A phenylalanine sits on a helix of the REDY-like protein HapK from Sphingomonadaceae, its ring followed by a run of small alanines. This helix, with a nearby loop and strand, forms the site for a nanobody binder.

The target sequence is: MRYILHVTSRAVAGREAEYDRWYDEVHSVEMCRLPGILSCTRYRELDMTGTETGLFVADYEVETNDPAALLNSVFAAAPTMRLTDSIDMESPRFTFLKPTGPERI

The starting nanobody is: EVQLVESGGGLVQAGGSLRLSCAASGFTFSDNVMVWYRQAPGKQRVVVASIDKGSKTMYSNSVKGRFTISRDNAKNTVYLQMNSLKPEDTAVYYCARVAVTEDGVIWHWGQGTQVTVSS

Folding the sequences together gives this model.
Amino acid sequence: MRYILHVTSRAVAGREAEYDRWYDEVHSVEMCRLPGILSCTRYRELDMTGTETGLFVADYEVETNDPAALLNSVFAAAPTMRLTDSIDMESPRFTFLKPTGPERI
Amino acid sequence: EVQLVESGGGLVQAGGSLRLSCAASGFTFSDNVMVWYRQAPGKQRVVVASIDKGSKTMYSNSVKGRFTISRDNAKNTVYLQMNSLKPEDTAVYYCARVAVTEDGVIWHWGQGTQVTVSS
């Protein structure tokens, strides 16, 4: 079954560019090599004035019969990944989104 | 209420061994992925080993074949056996718990234990 794994996070203050490059060049690539992770689309959150809030967003398309087990397998794979010190370690949040129908155009 | 307490660190000569322990309380230990990570001064942190609830293990390439993670669910304890230690293994070692709940992902980590490997 297909879901979106919606991940939000923040960089250490002043290290946003380093965090953004690491996510693009290292982390999203390593994540998409894991079983069940099909793609990654990244965003920056804006407030209602169009100003960046500092929140980084990654939406992963995933295929799994057990979303909790998939997420546990991602965390268990951490020894195979290159980490960054530019992440605010308490910031990450993870949510599964279930599609309710086809894309509306 | 969740506590993770690392122990077993110390000073050891290159080529030596240490066994780290992480005593856990305040959660259902057997249902969790447990990891060991380390950080040396001025270096990026590295997750060196993981063990899932089925006792499947993974290791970073830098420690594979030298370190062994294990768990004892009866004692609520995760271990890191560290053999053939090198000066580059010098770091503070932390254990961490990652849990996926209906309310989201929960992270807990201990205060760490110092490992110093002298040449």

All structures and binding effects here come from computational prediction, not from measurements at the bench. Numbering runs sequentially along each chain rather than by an antibody scheme.

At the start, that phenylalanine, target F75, meets V98, V105 and W107 of the binder's CDR3 loop. Binder S50 hydrogen-bonds to the backbone of target A76, and binder R45 forms a salt bridge with target D85. Every mutation is in the binder, and each mutant is built on and compared with the current lead, the best design so far.

## Mutant 1: M58N, V100E

M58N with V100E appears strongly detrimental to predicted binding. Beforehand, M58 rests on target A77, and V100 on target A68 and L71; afterwards, the binder cannot be placed reliably. A charge beside those nonpolar residues may be costly, though M58N could share the blame.

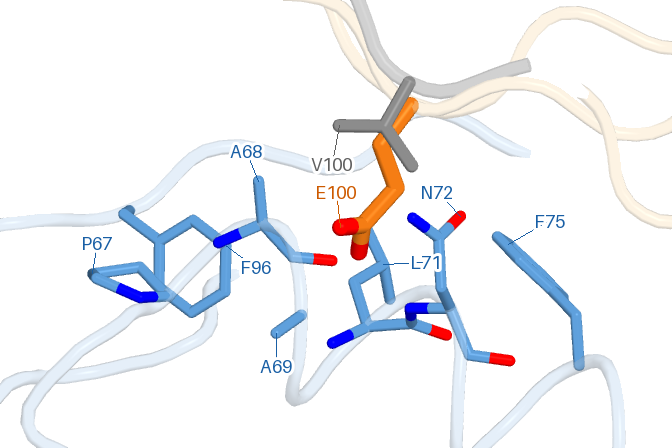
V100E overlaid on the earlier pose, with the old side chain gray, the new one orange, and target residues including A68 and L71 blue. Dashes in these pictures mark polar contacts in a single prediction; the text goes by what most predictions agree on, which may be fewer bonds.

## Mutant 2: V33Y, V105L

The V33Y, V105L variant is one to drop, predicted to bind far worse. V33 in CDR1 contacts target N72 and A76, while V105 meets target L71, F75 and F94. Both replacements are larger and no dependable pose emerges, which suggests crowding.

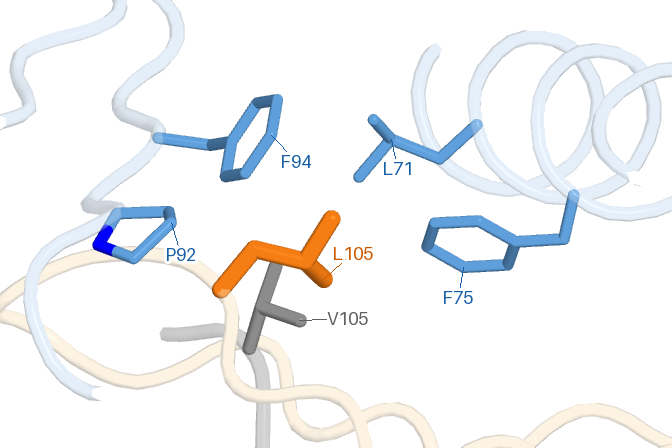
V105L beside target L71, F75, P92 and F94.

## Mutant 3: V33L, V100I

The predicted outcome for V33L with V100I, against the current lead, is a gain. L33 keeps target A76 and trades N72 for F75. I100 keeps target L71, leaves A68 and reaches N72 and F75. Extra hydrocarbon around the ring may help, and both mutations carry forward.

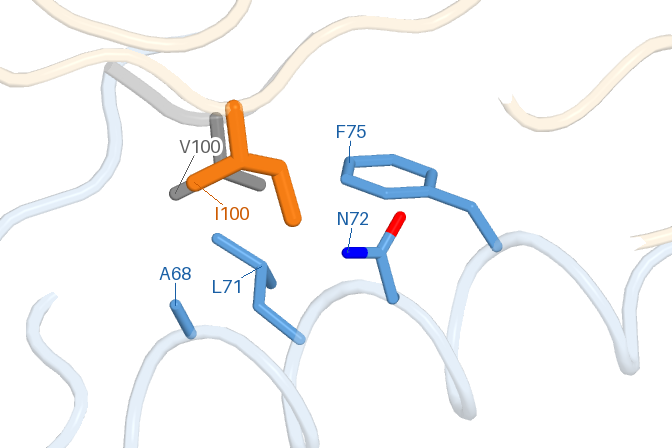
V100I beside target A68, L71, N72 and F75.

## Mutant 4: L33V, K53L, W107F

Together, L33V, K53L and W107F appear strongly beneficial to predicted binding. V33 returns to target N72 and A76. In CDR2, L53 lies against target N72, where lysine had no stable partner. F107 retains target F75 and adds F94, while binder I100 picks up target A68. The smaller ring may fit better between the target's phenylalanines, but its contribution is not isolated. This becomes the current lead.

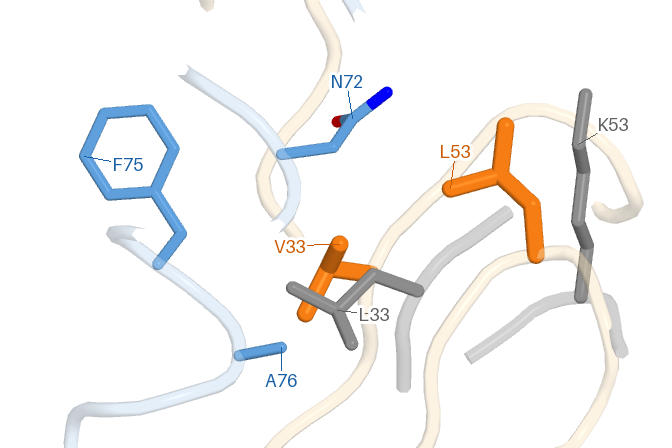
L33V and K53L beside target N72, F75 and A76.

## Mutant 5: Y59V, F107T

The Y59V, F107T variant is discarded, with much weaker binding expected. Y59 only grazes target P79, whereas F107 sits against target F75 and F94. Threonine cannot replace that aromatic surface, which may be why no convincing complex forms.

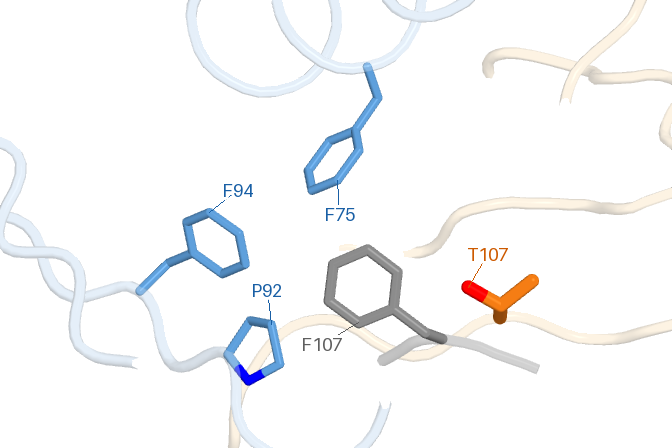
F107T beside target F75, P92 and F94.

## Mutant 6: V33I, D52L

For V33I with D52L, the computed outcome is a large loss. Position 33 shifts from target N72 and A76 to F75, and L52 meets target F75 and A76, where aspartate only brushed A76. Other contacts appear too, but binder R45 and S50 lose hydrogen bonds to the backbone of target T84 and A76. Added packing may come at the expense of those anchors.

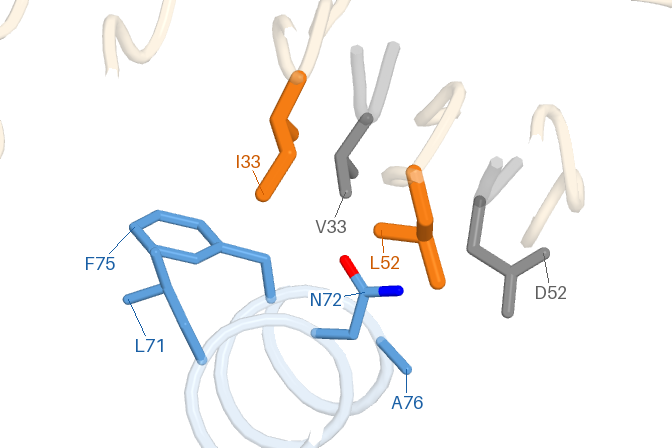
V33I and D52L beside target L71, N72, F75 and A76.

## Mutant 7: D52N, L53Y, Y59F

D52N, L53Y and Y59F appear highly detrimental in the prediction. In the lead, L53 contacts target N72, while D52 and Y59 skim target A76 and P79. The mutant has no trustworthy pose, so contacts cannot show which CDR2 change matters.

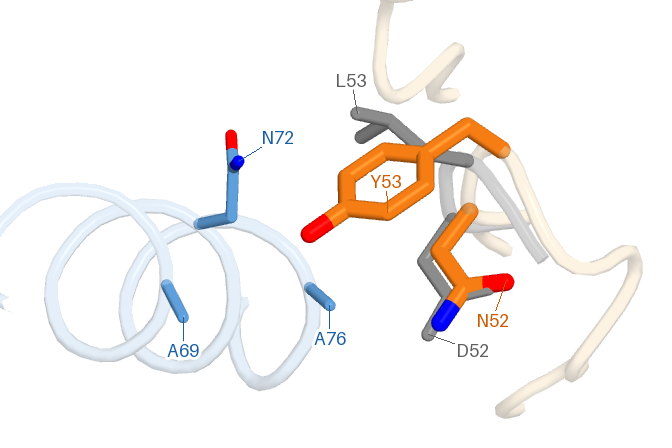
L53Y and D52N overlaid on the earlier pose, near target A69, N72 and A76.

## Mutant 8: L53N, I100Y

The L53N, I100Y variant is set aside, modelled as binding far worse. N53 lets go of target N72. Y100 hydrogen-bonds to that residue and keeps target L71, but gives up A68 and F75. Farther away, binder R45 loses its salt bridge and Q39 its hydrogen bond to target D85, suggesting that the disturbance spreads across the interface.

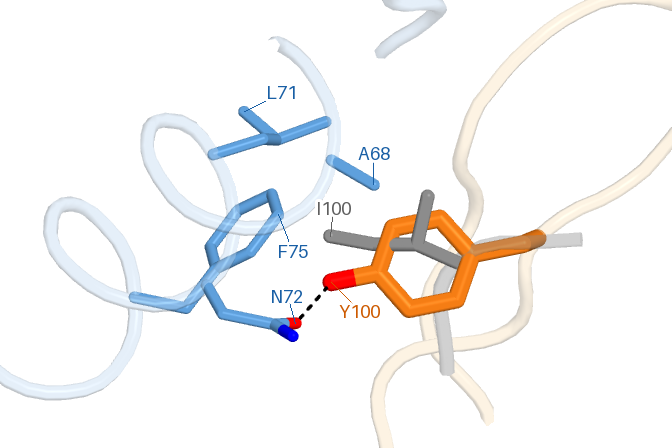
I100Y beside target A68, L71, N72 and F75.

## Mutant 9: I100R, V105P

Against the current lead, I100R with V105P is a large predicted loss. I100's contacts with the target helix and V105's with target F75 and F94 give way to an uncertain pose. Arginine brings charge to a mostly nonpolar patch and proline constrains the backbone; either could unsettle CDR3.

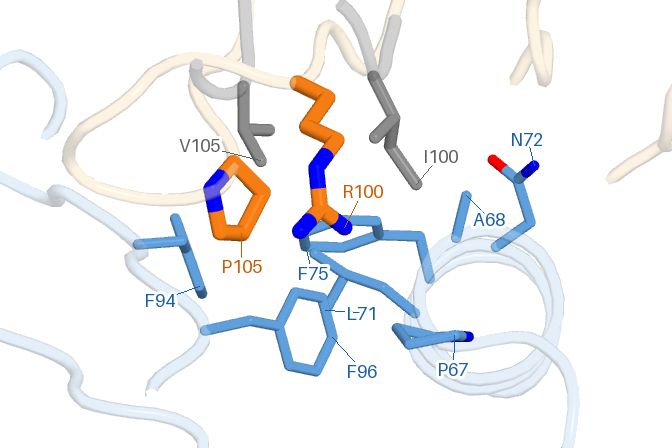
I100R and V105P overlaid on the earlier pose, near target A68, L71, F75 and F94.

## Mutant 10: V33W, V98L

V33W with V98L appears very damaging to modelled binding. V33 lies on target N72 and A76, and V98 on target F75. With both enlarged, the binder finds no reliable placement, perhaps for lack of room against the helix.

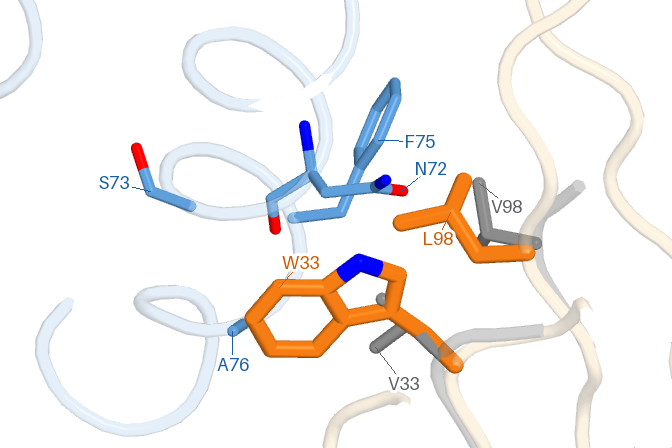
V33W and V98L overlaid on the earlier pose, near target N72, F75 and A76.

## Mutant 11: S50I, L53I, V105F

The S50I, L53I, V105F variant is dropped, with far poorer predicted binding and no settled pose. Isoleucine lacks the hydroxyl that S50 offers the backbone of target A76. L53I moves a branch point beside target N72, and V105F adds bulk by target F75 and F94. Any of these could contribute.

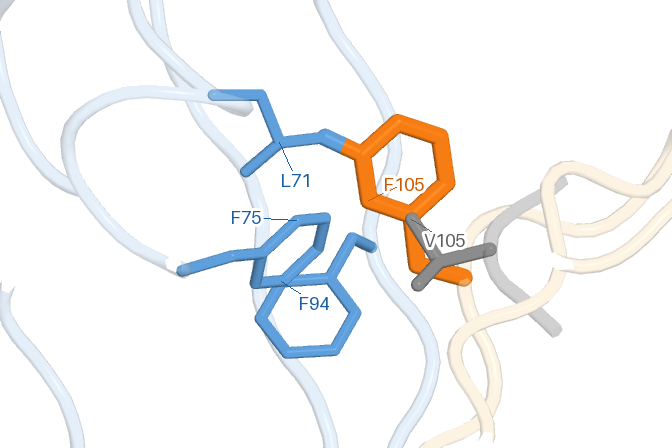
V105F beside target L71, F75 and F94.

## Mutant 12: D52Y, M58D

The computed result for D52Y with M58D is a heavy loss. D52 lightly touches target A76 and M58 rests on target A77, but their replacements cannot be positioned with confidence. This alanine-rich surface plausibly offers little to a new charge, and it may not accommodate the ring.

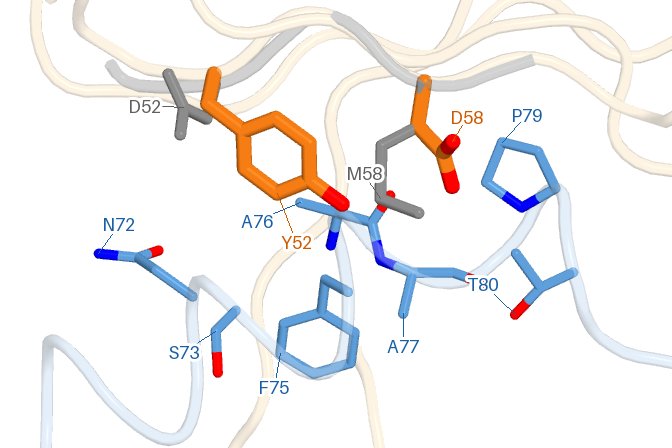
M58D and D52Y overlaid on the earlier pose, near target A76, A77 and P79.

## Mutant 13: V98N, I100V

V98N with I100V appears beneficial to predicted binding. N98 still lies against target F75, while V100 has none of isoleucine's stable helix contacts. Elsewhere, binder V33 gains target F75, and Q44 hydrogen-bonds to the backbone of target L83. The pair may let the whole binder settle more comfortably, and both mutations join the current lead.

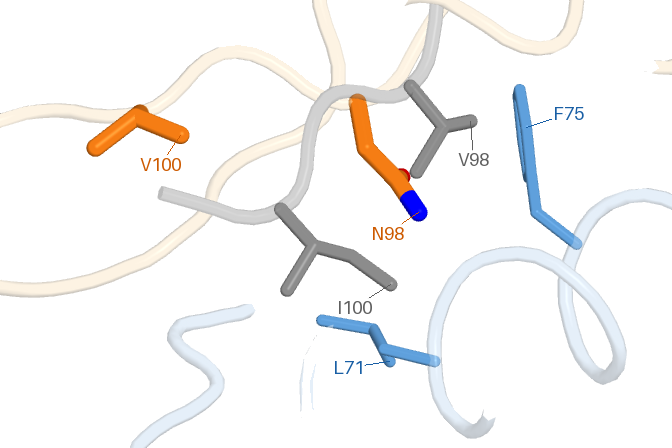
I100V and V98N near target L71 and F75, with the old binder overlaid on the new pose.

## Mutant 14: D31S, F107Y

The D31S, F107Y variant is not kept, as it is expected to bind far worse. Position 31 has no lasting target contact either way. F107 fits against target F75, P92 and F94, but Y107 only grazes them, suggesting that this nonpolar patch tolerates a hydroxyl poorly.

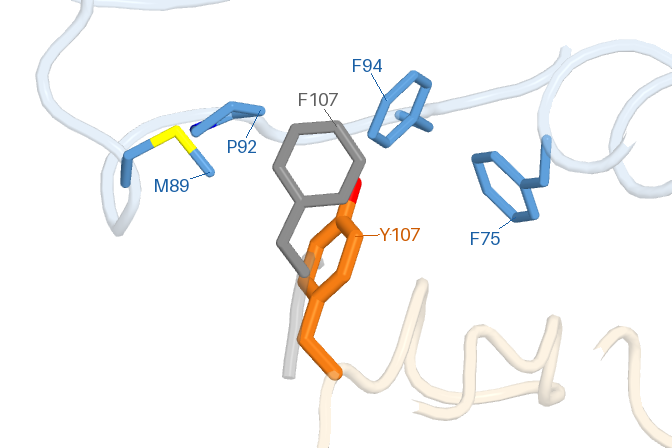
F107Y beside target F75, M89, P92 and F94.

## Mutant 15: V33S, V35W, R97M

Relative to the current lead, V33S, V35W and R97M give a large predicted loss. All three positions lose target F75, which R97 only brushed, and S33 also releases target N72 and A76. The binder adopts a different pose, with W35 just reaching target P79. Shrinking one valine and enlarging the other probably spoils the fit around the ring.

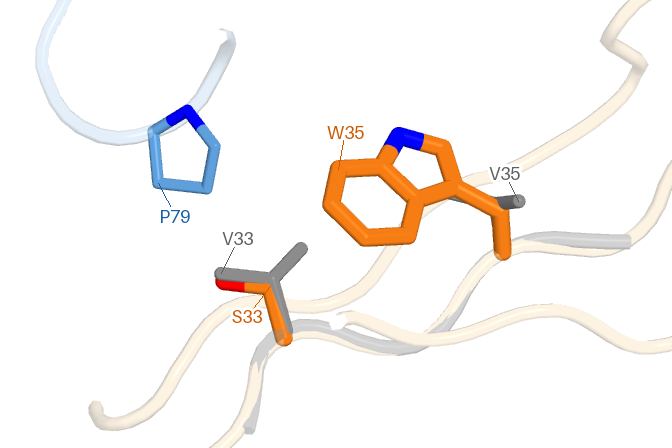
V33S and V35W with target P79, the old binder overlaid on the new pose.

## Mutant 16: A96W, I106Q

A96W with I106Q appears sharply detrimental to computed binding. W96 engages target F75 more fully than alanine does, but Q106 loses isoleucine's contact with target R93. Despite some new contacts elsewhere, binder Q39 and Q44 lose their hydrogen bonds to target D85 and L83, which may outweigh the additions.

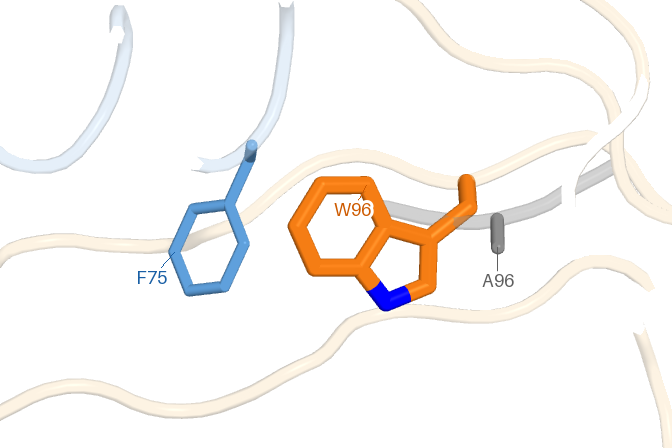
A96W beside target F75.

## Mutant 17: R97L, G104W

The R97L, G104W variant is rejected, predicted to bind much more weakly. L97 loses a faint contact with target F75, and W104 leans on target R93, where glycine skimmed F94 and T95. These contacts do not explain so large a loss; CDR3 may need glycine's backbone freedom.

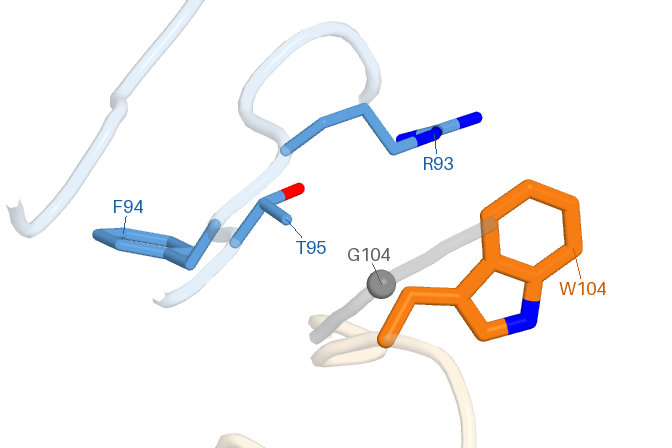
G104W beside target R93, F94 and T95.

## Mutant 18: V33H, A96M, I106M

The modelled outcome for V33H, A96M and I106M is a large loss, with no credible pose. In the lead, V33 meets target N72, F75 and A76, A96 lies just within reach of target F75, and I106 contacts target R93. Larger side chains at 33 and 96 may crowd the ring.

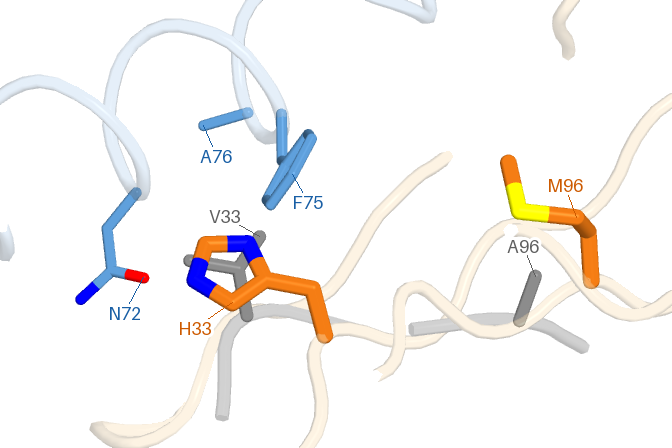
V33H and A96M beside target N72, F75 and A76.

## Mutant 19: M58L, Y59G

M58L with Y59G appears detrimental to predicted binding. L58 firms up methionine's now glancing contacts with target A77 and P79, and position 59 still skims P79. However, binder Q39 and Q44 lose their hydrogen bonds to the target loop. Glycine may loosen the binder's strand, and the lead stands.

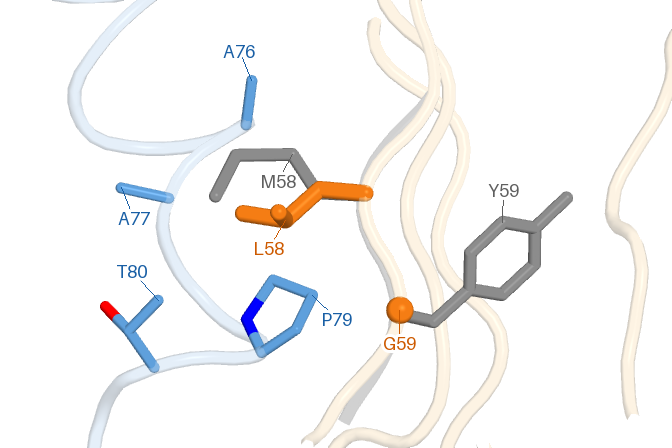
M58L and Y59G beside target A76, A77, P79 and T80.

## What HapK wants from a binder

Mutant 13 ranks highest overall. It differs from the start by K53L, V98N and W107F, and is predicted to bind far better, in a confidently modelled complex.

Its sequence is: EVQLVESGGGLVQAGGSLRLSCAASGFTFSDNVMVWYRQAPGKQRVVVASIDLGSKTMYSNSVKGRFTISRDNAKNTVYLQMNSLKPEDTAVYYCARNAVTEDGVIFHWGQGTQVTVSS

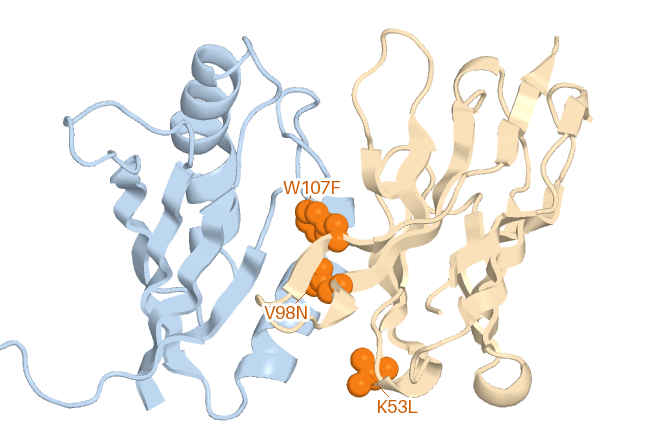
The whole final complex, with the target pale blue, the binder pale orange and side chains that differ from the start as orange spheres.

The predictions favor surrounding target F75 with compact side chains, here binder V33, V35 and N98, plus a phenylalanine at 107 that also reaches target P92 and F94. Along the target strand, they favor branched aliphatic residues: binder V105 packs against target F94 and pairs with its backbone, while I106 rests on target R93. Leucine at 53 and valine at 100 are retained, though neither is a principal contact in the final complex.

Polar anchors complete the favored interface. Binder S50 bonds to the backbone of target A76, and framework residues Q39, Q44 and R45 hold the target loop from L83 to D85. Binder V47 and W109 add nonpolar packing on target P79 and M89, respectively.

Because every mutant combines changes, warnings about single positions remain inferences. The predictions disfavor aromatic bulk at binder positions 33, 35, 96, 104 and 105, charge at 58 or 100, and threonine or tyrosine at 107. Above all, they favor a close fit around target F75 that leaves the polar anchors intact.